The target is the N-terminal beta-sandwich domain-containing protein of a phage tail sheath from Clostridioides difficile, or possibly just one domain of it. The binding site spans several beta strands and their neighboring loops, and the binder is an 84-residue helical miniprotein.

Target sequence: MRDLFKNIRLGYFYKLNKGVKASCTIATAKYSGIRGNDLKIVVTTNIDDNTKFDVVTLLDNKKVDTQIAKVITDLQDNDYITWKKDTTLEASAGLVFTGGTNGEA

Starting binder: SYYERDLGNLIKVGNEFMRKFRAFQKDPTKLNARNLIKISKEFHRTGKEFIIKYPLSKEDAKILLEIVRFLPNAVQAARKIVAQ

Backbone model:
């Protein structure tokens, strides 16, 4: 039930074998397709602790996840993305996802 | 239209921050410290929301990220005075 609603919420027929996942420098979209190109990550310094970041995942500029982390390995994967564990977390006004494609029939 | 309104509000909050910051530097009372904490958190929230909502030039993004990075330091300094 939850997995079905998750797939409907992401707005894709499941054409996984033939599409490409969008990515940015620190994360990859969890599912292939052009919808992944609507993802963005914003990283800003935390108000209470300047050694930490507020890490916001956006879909169509709407917040879908917020986490606090010092380093990339503190982050948990969310419904939309998988974090690239070998990358550096640093402040950014917007990490745009690109390269997502739908597969051909 | 929304951009110009939200930019105007960001500037207004920033100007209030600067007034409270200078007042705290000149006279670090508990009252001035509390006022600085309040406006610093509002400026931080407003700046983050602006970064999220609008595409920014590289130069504007750098300025806003530097402001957002600094604000925790203002809060920390003021908290030390409040705690006395």
């Amino acid at each position: 039930m939850r997995d079905l609603f998750k797939n409907i919420r992401l707005g894709y027929f499941y054409k996984l074998n033939k599409g490409v996942k969008a990515s940015c420098t620190i994360a990859t979209a969890k599912y292939s397709g052009i919808r992944g190109n609507d993802l963005k990550i914003v990283v800003t310094t935390n108000i209470d602790d300047n050694t930490k970041f507020d890490v916001v995942t956006l879909l169509d500029n709407k917040k879908v996840d917020t986490q606090i982390a010092k380093v990339i390995t503190d982050l948990q994967d969310n419904d939309y993305i998988t974090w690239k564990k070998d990358t550096t977390l640093e402040a950014s006004a917007g990490l745009v996802f690109t390269g997502g494609t739908n597969g051909e029939a | 239209s929304y951009y110009e309104r939200d930019l105007g509000n960001l500037i207004k909050v920033g100007n209030e921050f600067m007034r409270k910051f200078r007042a705290f530097q000149k006279d670090p009372t508990k009252l001035n410290a509390r006022n600085l904490i309040k406006i610093s958190k509002e400026f931080h929230r407003t700046g983050k929301e602006f970064i999220i909502k609008y595409p920014l030039s590289k130069e504007d993004a750098k300025i806003l990220l530097e402001i957002v990075r600094f604000l925790p330091n203002a809060v920390q300094a003021a908290r030390k005075i409040v705690a006395q």

The binder's second and third helices lie against target strand residues Val42, Thr44, Thr45, Asp54 and Leu58. They also reach two target loops, one carrying Ile47, Asp48 and Asn50, the other Ala91, Ser92 and Ala93.

Each mutant is made from, and compared with, the best design so far, called the parent. All structures and changes in binding here come from computation, not experiment.

## Mutant 1: P72V+N73R

On binder helix 3, Pro72 rests against target Ile47 and Asn50, while Asn73 hydrogen-bonds to Asn50. Replacing both is predicted to make the binder far less sticky. No reliable bound structure emerges. This loop may need a close fit, though either mutation could be responsible.

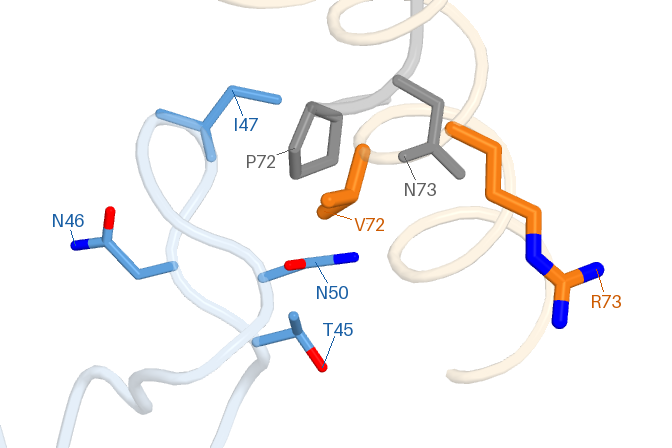
P72V+N73R near target Thr45, Asn46, Ile47 and Asn50, with old side chains gray, new ones orange and target residues blue. Only one of the repeated predictions is pictured each time, with dashes for its possible hydrogen bonds; the discussion ignores those that don't recur across predictions.

## Mutant 2: I51A

Ile51, on binder helix 2, leans on target Ala93. The binder bearing I51A is expected to stick much worse than the parent, and it cannot be placed on the target with confidence. Trimming the side chain to a methyl group probably removes important hydrophobic packing.

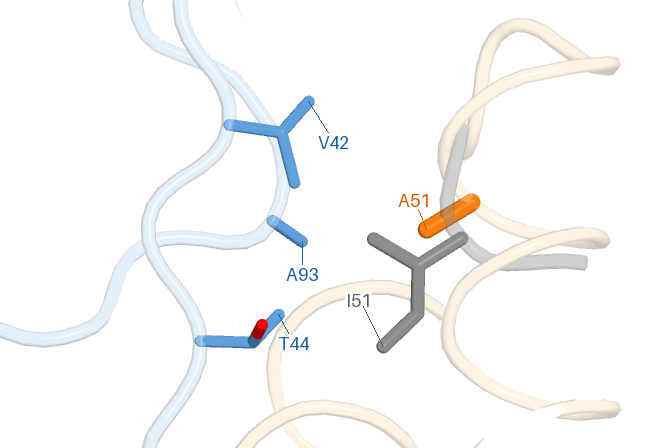
I51A beside target Val42, Thr44 and Ala93.

## Mutant 3: K48Q+V68M

The binder's Lys48 (helix 2) and Val68 (helix 3) both touch target Thr44, and the lysine forms a salt bridge with target Asp54. Relative to the parent, the pair raises predicted affinity and is carried forward.

Gln48 hydrogen-bonds to target Thr44 and Asp54, while Met68 keeps the Thr44 contact. An amide can both donate and accept hydrogen bonds, which may suit this polar patch, but the two mutations' contributions cannot be separated.

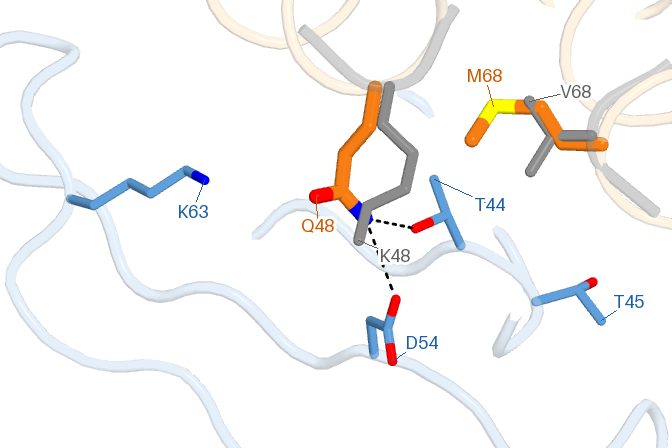
K48Q+V68M with target Thr44, Thr45, Asp54 and Lys63.

## Mutant 4: P28R+I52E+E66G

Ile52, on binder helix 2, sits against target Val42, Leu58 and Lys63. The binder's Pro28 (loop) and Glu66 (helix 3) make no lasting contact. With all three mutations installed, the model gives a superior binder, which becomes the parent.

Glu52 still lies against target Val42 and Leu58 and adds a backbone hydrogen bond to Lys40, while the binder's Gln48 settles onto target Thr44. Arg28 and Gly66 stay off the interface. A subtle change in seating may be what helps, with no single mutation clearly responsible.

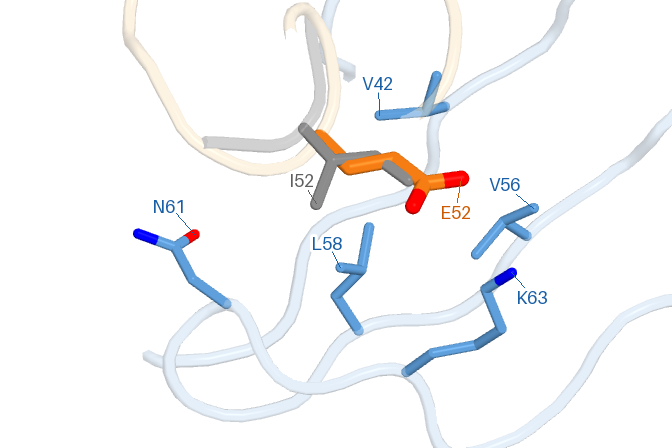
I52E among target Val42, Val56, Leu58, Asn61 and Lys63.

## Mutant 5: L71W

Leu71, on binder helix 3, only grazes target Ile47. Tryptophan here renders the modelled binder far less sticky. It too just brushes Ile47, so the contacts don't explain the drop. Perhaps the large ring disturbs the binder's own packing.

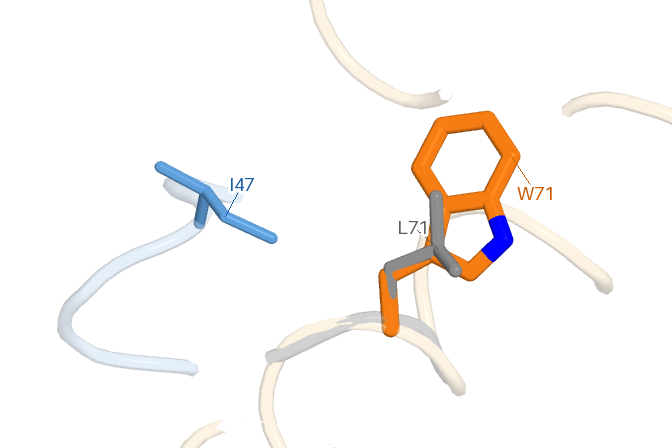
L71W next to target Ile47.

## Mutant 6: K41I+L56F

The binder's Lys41 (helix 2) lightly touches target Ile47 and Asp48, and its Leu56 (loop) skims target Ala93. This mutant is predicted to stick worse than the parent. Ile41 keeps only the faint Ile47 contact, and Phe56 has no steady partner. Losing a positive charge near target Asp48 might matter, but such marginal contacts are thin evidence.

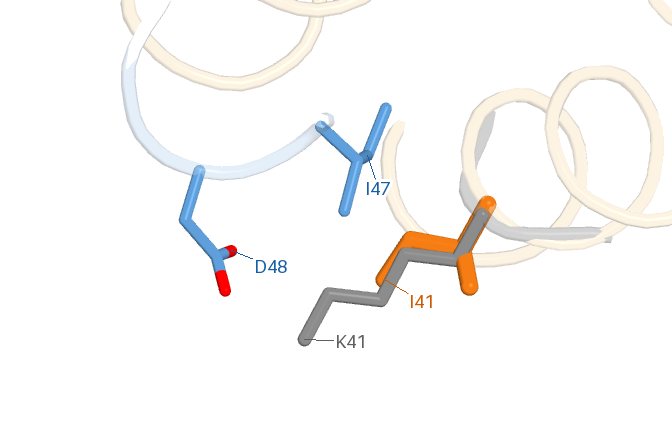
K41I near target Ile47 and Asp48.

## Mutant 7: I51T

In the current parent, Ile51 nestles against target Val42 and Ala93. From that baseline, I51T lowers computed affinity. Thr51 makes only glancing contact with target Lys40, Val42, Thr44 and Ala93. Like alanine, threonine seems too small for this hydrophobic spot, even though it shares isoleucine's branched shape.

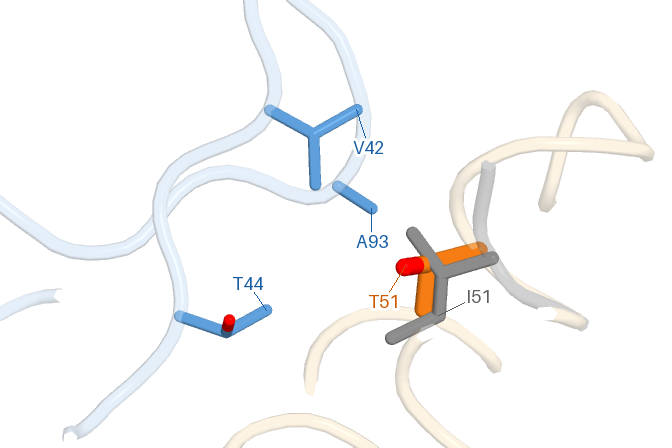
I51T beside target Val42, Thr44 and Ala93.

## Mutant 8: K41Y+H44Q+P72H

His44, on binder helix 2, hydrogen-bonds to the backbone of target Thr45 and presses on Ile47. The binder's Pro72 meets target Ile47 and Asn50, and its Lys41 grazes the same loop. With these mutations installed, the prediction is a greatly inferior binder with no dependable docked position. Changing three residues around target Ile47 likely spoils the fit there, though the blame cannot be divided.

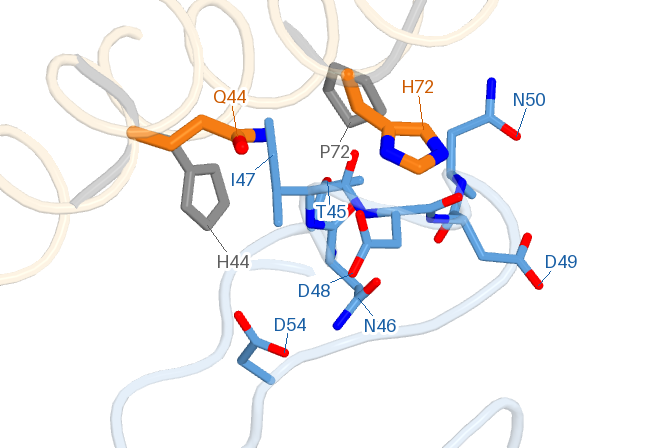
P72H and H44Q, overlaid on the earlier design's pose, near target Thr45, Ile47, Asp48, Asn50 and Asp54.

## Mutant 9: L71A

This mutation shrinks the binder's Leu71, at the fringe of target Ile47. It leaves the binder less sticky in the model.

Ala71 still skims Ile47. Elsewhere, the binder's Pro72 gains contact with target Thr45 and its Gln76 hydrogen-bonds to target Asn50, but its Met68 leaves target Thr44. Since both a larger and a smaller residue fare worse, leucine may be the size that holds helix 3 in position.

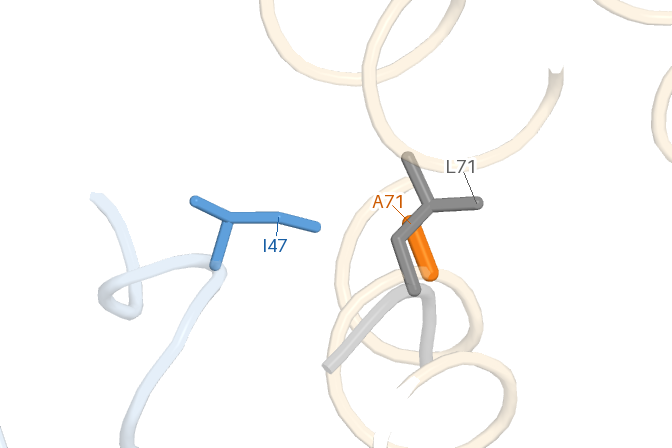
L71A next to target Ile47.

## Mutant 10: E52I+M68A

The binder's Glu52 contacts target Lys40, Val42 and Leu58, and its Met68 lies on target Thr44. The double mutant is expected to stick about as well as the parent, which stays in place.

Ile52 meets target Val42, Leu58 and Lys63, Ala68 barely reaches target Thr45, and the binder's Glu49 gains a salt bridge with Lys63. Either both positions are tolerant or the gains and losses cancel.

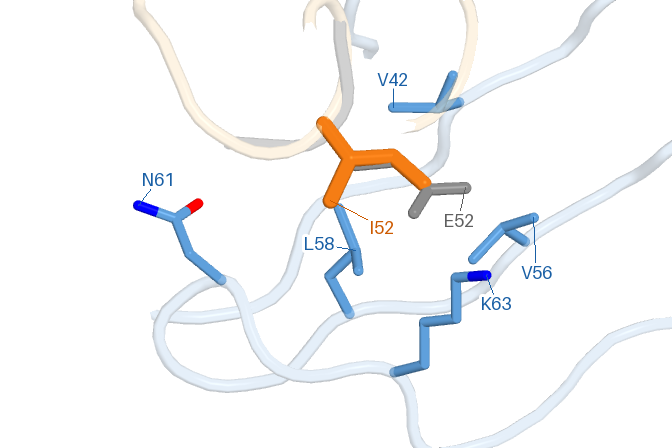
E52I among target Val42, Val56, Leu58, Asn61 and Lys63.

## Mutant 11: L65E+N73M

On binder helix 3, Leu65 covers target Ala91 and Ser92, and Asn73 hydrogen-bonds to target Asn50. Against the parent, these mutations sharply lower predicted affinity.

Glu65 touches target Ser92 and Ala93 and hydrogen-bonds to the latter's backbone, while the binder's Pro72 adds contacts with target Thr45 and Asn46. Met73, however, hardly reaches Asn50. Partly burying a charge, losing the Asn50 bond, or both may outweigh the new contacts.

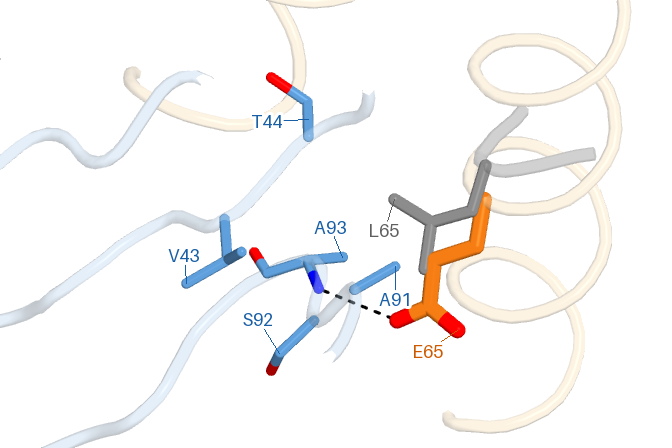
L65E with target Val43, Thr44, Ala91, Ser92 and Ala93.

## Mutant 12: K12R+E52I+R69A

The binder's Lys12 (helix 1) is off the interface, its Arg69 (helix 3) grazes target Thr45, and its Glu52 meets target Lys40, Val42 and Leu58. With all three changed, the computed result is a roughly equivalent binder, so the parent is kept.

Ile52 touches target Leu58 and Lys63, the other two positions remain peripheral, and the binder's Gln48 loses its packing against target Thr44. Again, position 52 appears to accept either residue.

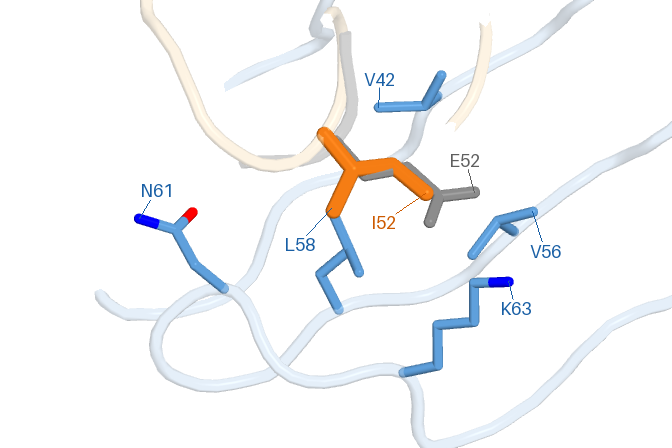
E52I near target Val42, Val56, Leu58, Asn61 and Lys63.

## Mutant 13: H44Y

The binder's His44 bonds to the backbone of target Thr45 and rests on Ile47. Tyrosine is predicted to render the binder much less sticky.

Tyr44 keeps both interactions, packs against Thr45 and adds hydrogen bonds to target Thr44 and Asp54, so its own contacts don't account for the loss. The binder's Gln48 stops packing against Thr44, hinting that the longer side chain crowds its neighbor.

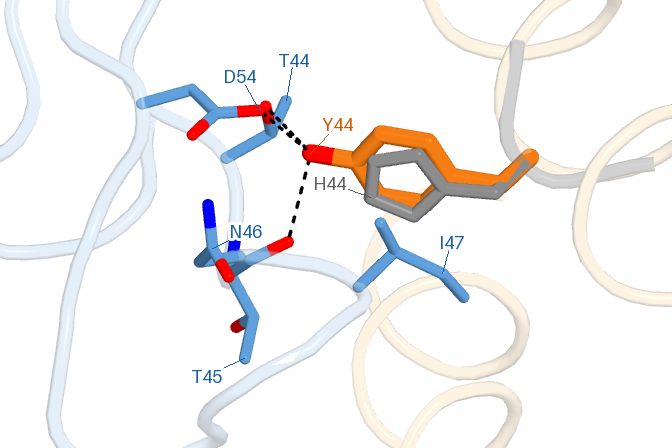
H44Y with target Thr44, Thr45, Asn46, Ile47 and Asp54.

## Mutant 14: G47V

Gly47, on binder helix 2, has no lasting contact with the target. The binder bearing G47V is predicted to stick better than the parent and takes its place.

Val47 has no steady target contact either. The binder's Gln48 even loses its bond to target Asp54, and its Glu52 slips off target Val42. The benefit is probably internal: glycine makes helices flexible, and valine may steady this one or fill space within the binder.

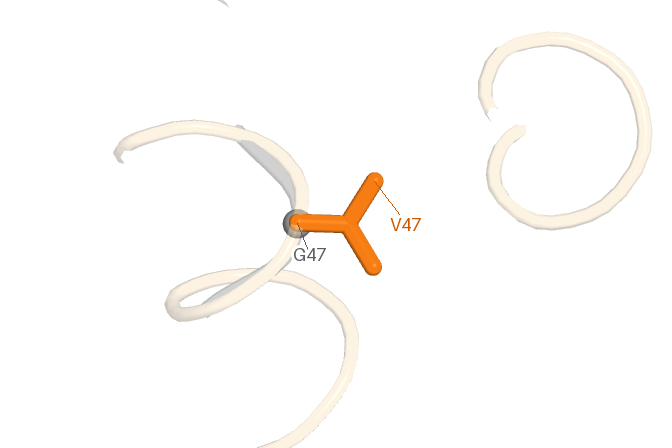
G47V, with no target residue close enough to be drawn.

## Mutant 15: K53Q+L71K+P72D

The binder's Lys53 (helix 2) and Leu71 brush target Asn61 and Ile47, respectively, while its Pro72 fits against target Ile47 and Asn50. Compared with the parent, the triple mutation greatly lowers modelled affinity.

Gln53 still brushes Asn61, Lys71 loses touch, and Asp72 trades proline's packing for a hydrogen bond to target Thr45. The binder's Lys41 engages target Ile47 and Asp48, and its Gln48 regains target Asp54, but its Leu65, Met68 and Asn73 each lose an interaction. The new charges plausibly unseat helix 3.

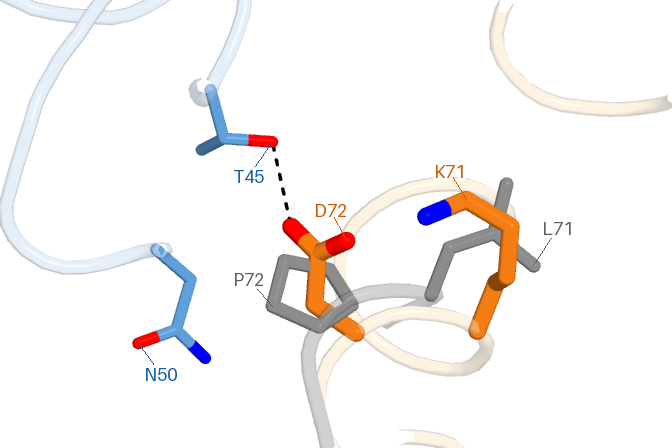
P72D and L71K near target Thr45 and Asn50, with the old binder overlaid on the new pose.

## Mutant 16: L56V+L65F

The binder's Leu56 skims target Ala93, and its Leu65 lies across target Ala91, Ser92 and Ala93. With both mutations installed, the design is expected to be a far inferior binder.

Both new residues keep those partners, and the binder's Gln48 and Glu52 regain target Asp54 and Val42, respectively, so the contacts offer no explanation. A rigid ring may fit this loop poorly, but L56V could also contribute.

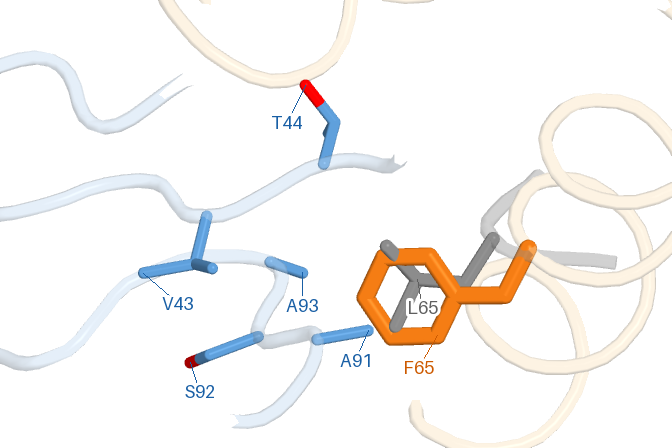
L65F with target Val43, Thr44, Ala91, Ser92 and Ala93.

## What this target wants

The best design is mutant 14, which carries P28R+G47V+K48Q+I52E+E66G+V68M. It is predicted to bind far better than the starting design, with a confidently modelled interface.

Final binder: SYYERDLGNLIKVGNEFMRKFRAFQKDRTKLNARNLIKISKEFHRTVQEFIEKYPLSKEDAKILLGIMRFLPNAVQAARKIVAQ

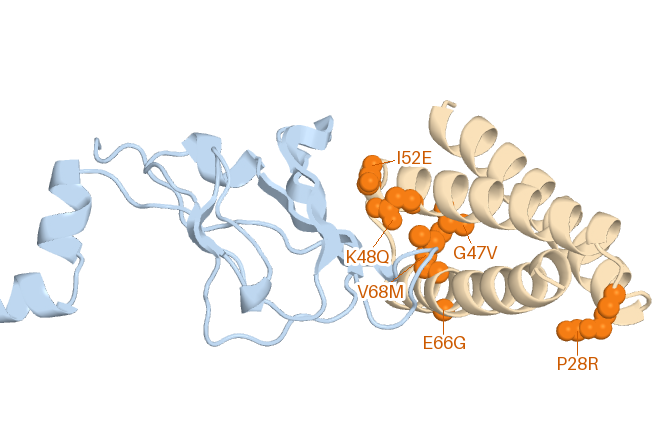
The final complex, with the target pale blue, the binder pale orange and side chains that differ from the start as orange spheres.

The predictions favor a close fit around target Ile47, supplied by the binder's His44, Pro72 and Val75. Polar links surround it, from His44 to the target's Thr45 backbone, from binder Asn73 to target Asn50, and from binder Arg79 to target Asp48. Near target Val42 and the loop from Ala91 to Ala93, they favor sizable aliphatic side chains, the binder's Ile51 and Leu65.

Over target Thr44, the preferred binder pair is a hydrogen-bonding Gln48 and a flexible Met68. Binder position 52 appears to accept glutamate or isoleucine against target Leu58. Behind the interface, the binder does better with valine than glycine at 47, and with a mid-sized leucine at 71.

The predictions argue against shrinking the binder's Ile51, resizing its Leu71 or swapping its His44 for tyrosine. Every mutant that replaces its Leu65, Pro72 or Asn73 also fares far worse, although none changes them alone. Extra hydrogen bonds are not enough to improve predicted binding, and preserving the existing fit seems to matter more.